A protein surface that mixes charged side chains with aromatic rings is awkward to bind: a partner must cover the greasy parts without stranding the polar groups beside them. That is the problem posed by a CdiI immunity protein domain-containing protein from Kitasatospora, approached here with a 118-residue nanobody. Every structure and every change in binding below comes from computation, not from experiment.

The target sequence: MGWTAWDIPGWHDDPRLREFYKNAFHPELIDDIGVYRAEARAEDDHAARLRVSLDYLLERRPASVKEWWSLTRYSFRSEDELYAYLQELHDHFYGGRAEAPIAP

The starting nanobody: QVQLVESGGGLVQAGGSLRLSCAASRSVLSEYSVGWYRQAPGKQRELVADIFRRGNTKYADSVKGRFTIARDNAKNTAYLQMNSLKPEDTAVYYCNALRYRMGRDSLWGQGTQVTVSS

The predicted pose of the binder on its target:
């Protein structure tokens, strides 16, 4: 059986985390993903879970592009492209990348 | 407030066709992207077709070439035309409408059963 969003740390406990993954990457919204930076950097439990969840995705690379499309509606061409995008997003939220990544 | 109602499911022979409809109870569907998911017994729900507000479409490889998603915003309805049906297409089919306006707004229907016999 493949990967599912239920495996994401914090998924069960945080409705805003579920909403982030289901909505922020949608093709009609993804150009505005940078609006989530303040939420990602806040000093609250949701922000902590968001960081843990993104770290998990980058460390484990668990989702296929098909599974990611089913979750987010965004279709990457390869898993390398997906995880490169997520790395750039992590760098924007938490590192030194000034601009939100442009979705391919 | 806004409800989605699927219809058009049923029993069909392999190789046959069905057209599923997803009607919204209010005239707002044009603000949403619409996806069709399916769930077979013992399996996870999977997205099989998506249509964006601008009309662009995407399909799962397992249905590409056989299924067509469409929207008619004037009738406040989305459709899934399913041709060349196979027994493995047997599932409950759900429509989902999604928009971002003053926060997330996601709507689900109750589902409609599609059974394909060989």
């Amino acid at each position: 059986m493949g990967w599912t969003a239920w495996d994401i740390p914090g998924w069960h406990d945080d409705p805003r985390l579920r909403e982030f993954y289901k909505n922020a990457f949608h093709p009609e919204l993804i150009d505005d993903i940078g609006v989530y930076r303040a939420e990602a950097r806040a000093e609250d439990d949701h922000a902590a879970r968001l960081r843990v969840s993104l770290d998990y995705l980058l460390e484990r690379r668990p989702a296929s592009v098909k599974e990611w499309w089913s979750l987010t509606r965004y279709s990457f061409r390869s898993e390398d492209e997906l995880y490169a995008y997520l790395q750039e997003l992590h760098d924007h939220f938490y590192g030194g990348r000034a601009e939100a990544p442009i979705a391919p | 407030q806004v409800q989605l109602v699927e219809s058009g499911g049923g029993l069909v022979q392999a190789g046959g066709s069905l057209r599923l409809s997803c009607a919204a109870s209010r005239s707002v569907l044009s603000e949403y992207s619409v996806g069709w998911y399916r769930q077979a017994p013992g399996k996870q729900r999977e997205l099989v077709a998506d249509i964006f507000r601008r009309g662009n479409t995407k399909y799962a490889d397992s249905v590409k070439g056989r299924f067509t998603i469409a929207r008619d915003n004037a009738k406040n309805t989305a459709y899934l035309q399913m041709n060349s049906l196979k027994p493995e297409d047997t599932a409950v089919y759900y429509c989902n409408a999604l928009r971002y306006r003053m926060g997330r707004d996601s709507l689900w229907g109750q589902g409609t059963q599609v059974t394909v016999s060989s």

Residues are numbered sequentially along each chain, not by an antibody scheme. Each mutant is compared with the incumbent, the best design so far.

## Y59→S

The starting nanobody cannot be placed reliably on the target, so its CDR2 residue Y59 has no known partner. What does Y59→S do to the predicted strength of the complex? Nothing notable, and the starting design stays. The serine just grazes target W69, probably too lightly to matter.

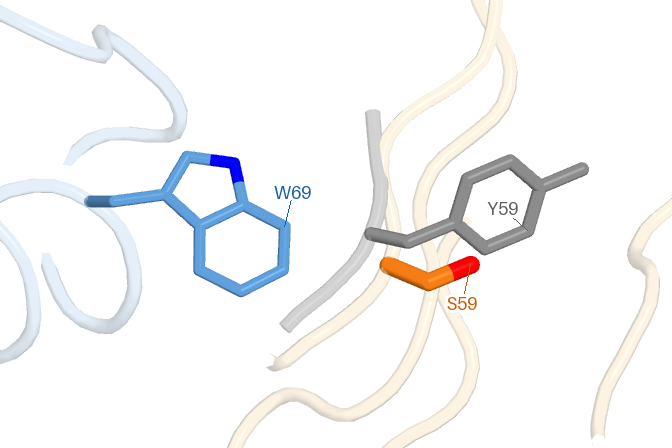
Y59→S beside target W69, with the old side chain gray, the new one orange and target residues blue. Here and below, any dashes link polar atoms that lie close in one sampled model; only those that persist from model to model count as bonds in the text.

## S33→R

The binder's S33, in CDR1, likewise has no assignable contacts. With S33→R, does the modelled binder hold on any differently? Yes, it loses hold. A long, charged side chain may fit poorly here, but the placement remains uncertain.

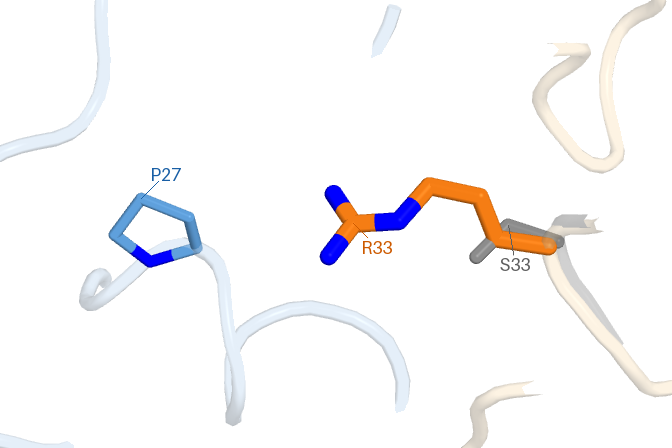
S33→R with target P27, the old binder laid onto the new pose.

## D50→K

D50→K reverses a CDR2 charge whose surroundings are unresolved. Does predicted affinity improve? No, it drops. The mutant has no dependable binding geometry either, so contacts cannot tell us why.

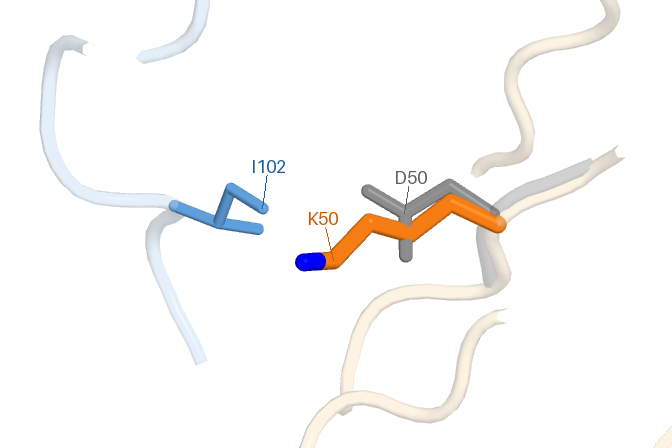
D50→K with target I102, the old binder laid onto the new pose.

## S33→T

What does S33→T, which adds a methyl group to that unplaced serine, do to the complex? It weakens it in the prediction. Threonine retains the hydroxyl, so the branch may be unwelcome, though no trustworthy pose confirms this.

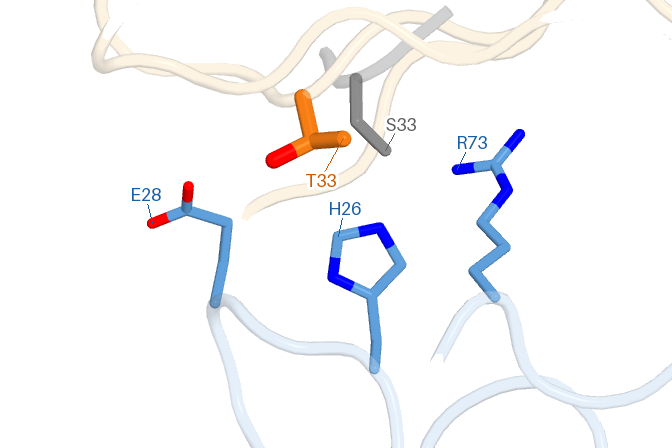
S33→T with target H26, E28 and R73.

## L98→Y

The binder's L98, in CDR3, has no established partner. If we swap in L98→Y, is the predicted hold any different? Not really, and the substitution is left behind. The larger ring does not settle where the nanobody sits.

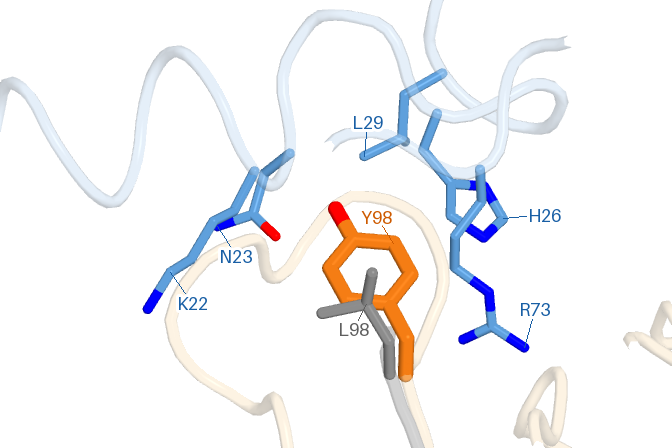
L98→Y with target K22, N23, H26, L29 and R73.

## Y59→D

Does Y59→D, putting an acid in place of the unplaced tyrosine, improve computed affinity? No, affinity falls, and the pose stays unresolved. Since serine is tolerated, the new charge is a likelier cause than the missing ring.

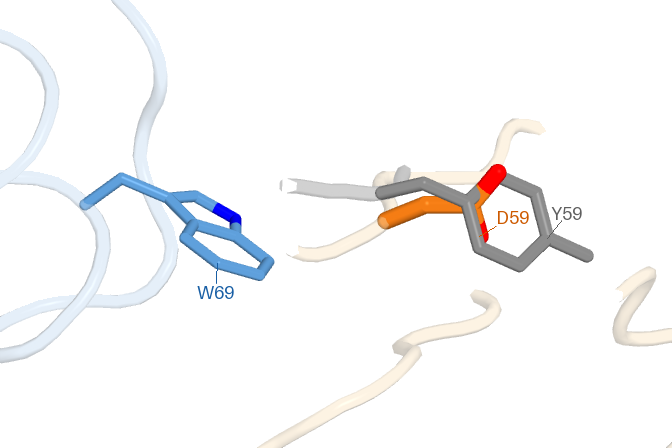
Y59→D beside target W69.

## S33→Y

The binder's S33 still has no defined contacts. What does S33→Y do to the modelled complex? It weakens it, again without a reliable placement. Arginine, threonine and tyrosine are all larger than serine, which suggests limited room.

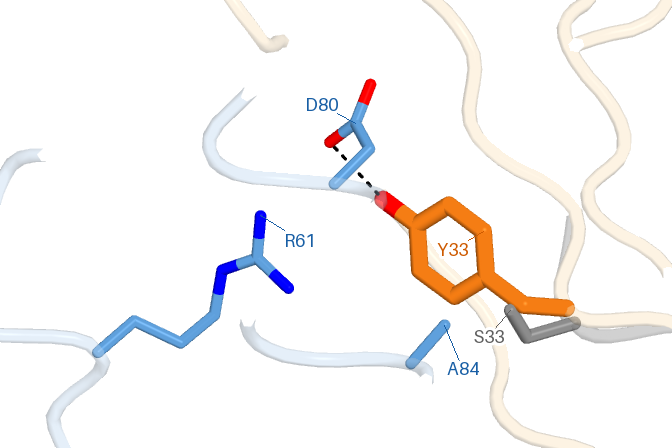
S33→Y with target R61, D80 and A84, the old binder laid onto the new pose.

## F52→L

F52→L trims a CDR2 ring with no known partner. Is the binder expected to hold on differently? Yes, it holds on better, and this mutant becomes the incumbent. The nanobody now has a credible pose, with L52 resting against target P27. Leucine offers a nonpolar match for proline and may fit where a rigid ring cannot.

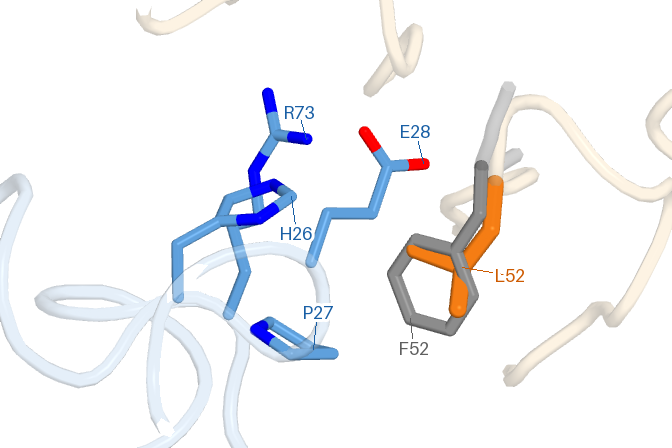
F52→L with target H26, P27, E28 and R73.

## L52→Y

The binder's L52 lies against target P27. Does L52→Y improve predicted affinity? No, it drops, and the pose becomes uncertain again. Both aromatic residues fare worse than leucine, pointing to a preference for something smaller and aliphatic. L52 stays.

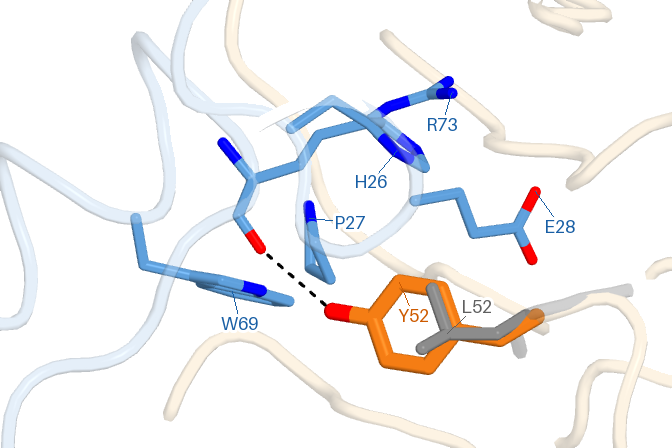
L52→Y with target H26, P27, E28, W69 and R73.

## Y59→F

In the incumbent, Y59 only brushes target W69. What does Y59→F do to the computed strength of the complex? Very little, so tyrosine remains. Phenylalanine makes the same glancing contact, suggesting the hydroxyl is dispensable. The backbone of binder L47 gains a hydrogen bond to target S70, without evident benefit.

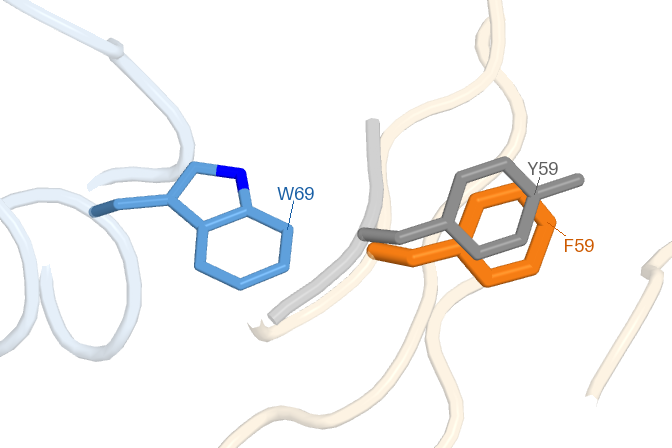
Y59→F beside target W69.

## Y100→F

The binder's Y100, in CDR3, leans on target L29. With Y100→F, does the predicted hold change? Yes, it tightens, giving a new incumbent. F100 touches target N23 and H26 as well as L29, perhaps because the ring can nestle closer without a hydroxyl to accommodate.

Elsewhere, binder Q44 meets target T4 and the L47 backbone hydrogen-bonds to target S70, while binder K58 loses its hydrogen bond to target S75.

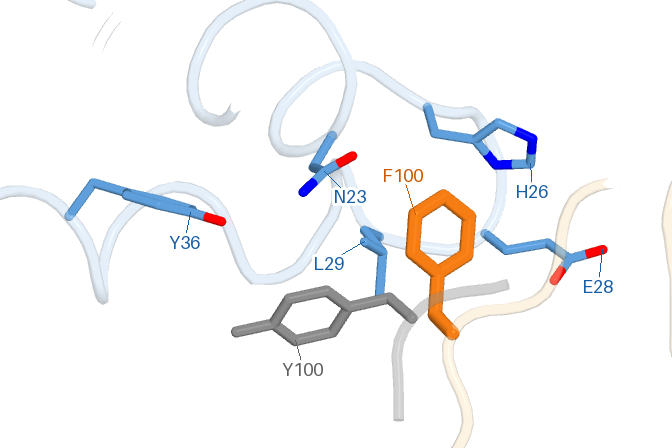
Y100→F with target N23, H26, E28, L29 and Y36.

## R104→V

The binder's R104, in CDR3, forms a salt bridge with target E19, hydrogen-bonds to N23, and lies against both N23 and the positively charged K22. Does R104→V improve modelled affinity? Yes, and the valine is carried forward.

V104 keeps only the packing against N23. Relief from repulsion by K22 may outweigh the lost polar bonds, especially as exposed salt bridges often contribute little.

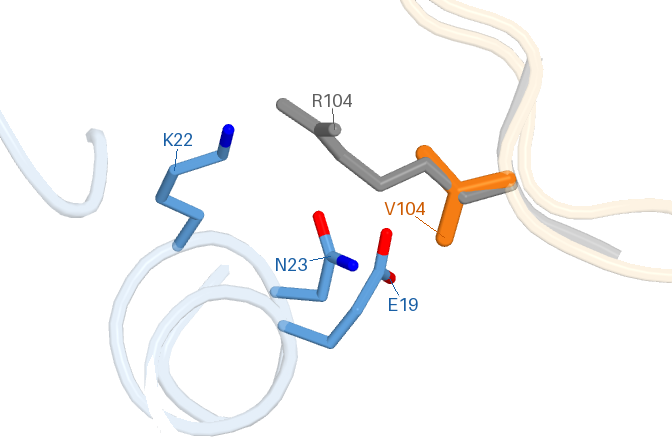
R104→V with target E19, K22 and N23.

## R53→T

The binder's R53, in CDR2, sits against target E28 and shares a backbone hydrogen bond with it. What does R53→T do to the complex? It strengthens it in the prediction, and this mutant takes over as incumbent.

T53 preserves both contacts and adds another hydrogen bond to E28. Arginine looks like the natural partner for glutamate, but it makes no salt bridge here, and a short hydroxyl-bearing side chain seems better placed.

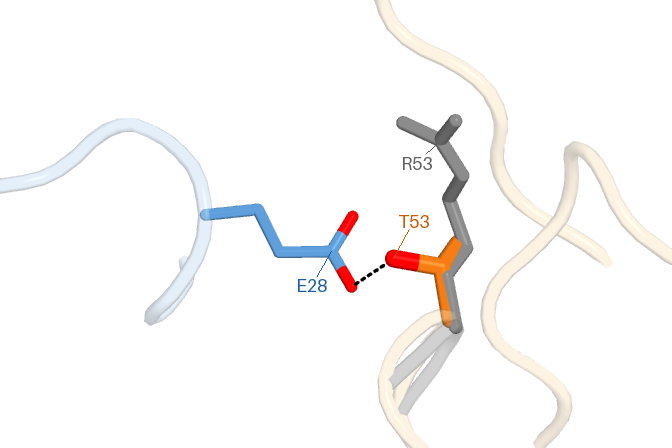
R53→T beside target E28.

## F100→Y

The binder's F100 contacts target N23, H26 and L29. If F100→Y restores the hydroxyl, is the modelled hold any different? Yes, it is far weaker, so phenylalanine stays.

Tyrosine retains only L29, and binder L98 loses touch with target R73. The hydrogen bond from binder K58 to target S75 returns but does not compensate. In both comparisons, the hydroxyl appears to keep the ring from seating fully.

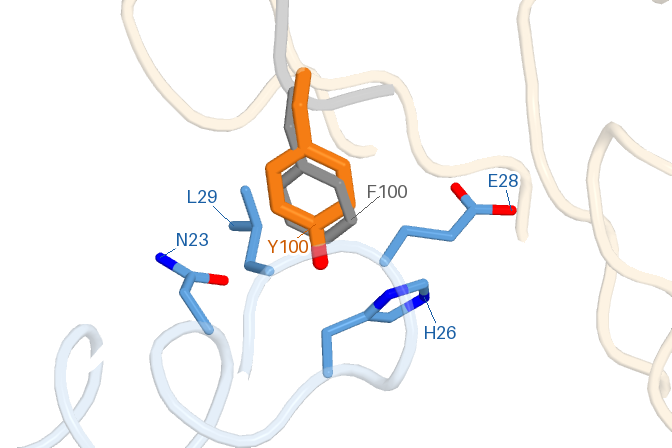
F100→Y with target N23, H26, E28 and L29.

## L98→I

The binder's L98 rests against target R73. Does L98→I improve predicted affinity? No, it holds steady, and leucine is kept. Isoleucine only skims target H26 and R73, while binder F100 picks up contact with target E28. These small shifts may cancel out.

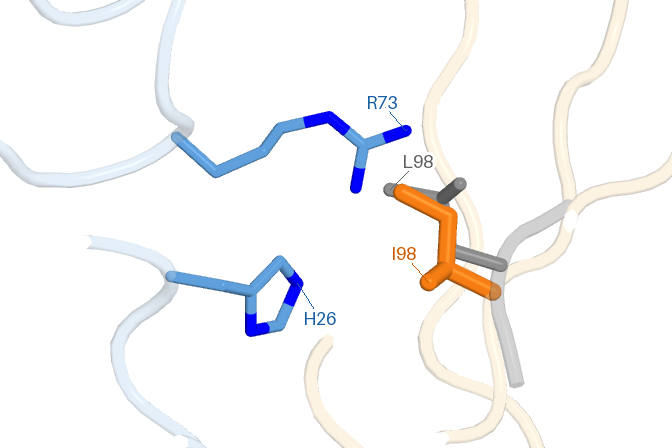
L98→I with target H26 and R73.

## D50→L

The binder's D50 lies against target W69 and hydrogen-bonds to it. What does D50→L do to the computed complex? It weakens it greatly, and the nanobody can no longer be placed with confidence. Leucine is similar in size but cannot accept a hydrogen bond from tryptophan's ring NH. Lysine's side chain cannot either, so an acceptor is probably what this position needs. D50 stays.

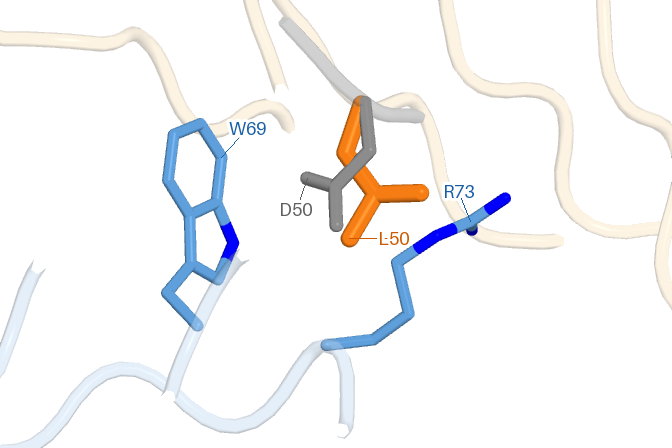
D50→L with target W69 and R73, the mutant laid onto the earlier design's pose.

## The design and its site

The best design carries F52→L/R53→T/Y100→F/R104→V. It has a confidently modelled interface and is predicted to bind far better than the start.

Its sequence: QVQLVESGGGLVQAGGSLRLSCAASRSVLSEYSVGWYRQAPGKQRELVADILTRGNTKYADSVKGRFTIARDNAKNTAYLQMNSLKPEDTAVYYCNALRFRMGVDSLWGQGTQVTVSS

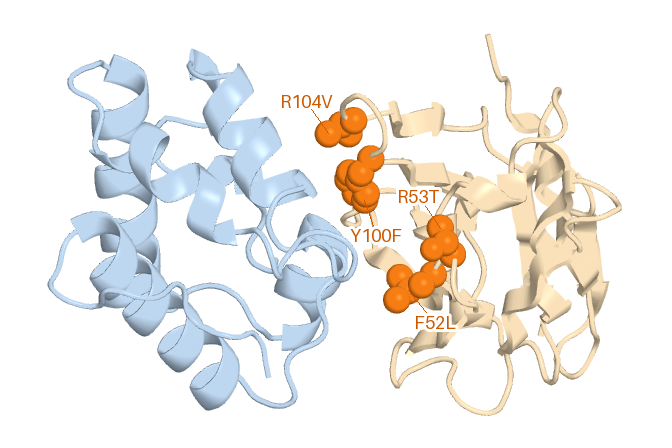
The final complex, with the target pale blue, the binder pale orange and side chains that differ from the start as orange spheres.

Along the target's stretch from N23 to L29, the predictions favor close-fitting, uncharged side chains. That means leucine at binder position 52 against P27, threonine at 53 bonding to E28, phenylalanine at 100 across N23, H26 and L29, and valine at 104 beside N23. Serine at 33 hydrogen-bonds to target H26, though its alternatives were tried only while the pose was uncertain.

Around target W69 and R73, they favor aspartate at 50 for the hydrogen bond and accept leucine or isoleucine at 98. The framework contributes too, although it was never varied: binder Y37 and N96 hydrogen-bond to target R73, L47 covers W69, S70 and R73, E46 forms a salt bridge with K66, and Q44 reaches G2 and T4.

The predictions disfavor larger residues at binder position 33, leucine or lysine at 50, aromatic rings at 52, aspartate at the otherwise tolerant 59, and a ring hydroxyl at 100. They also count against arginine at 53 and 104, even with a target glutamate close by.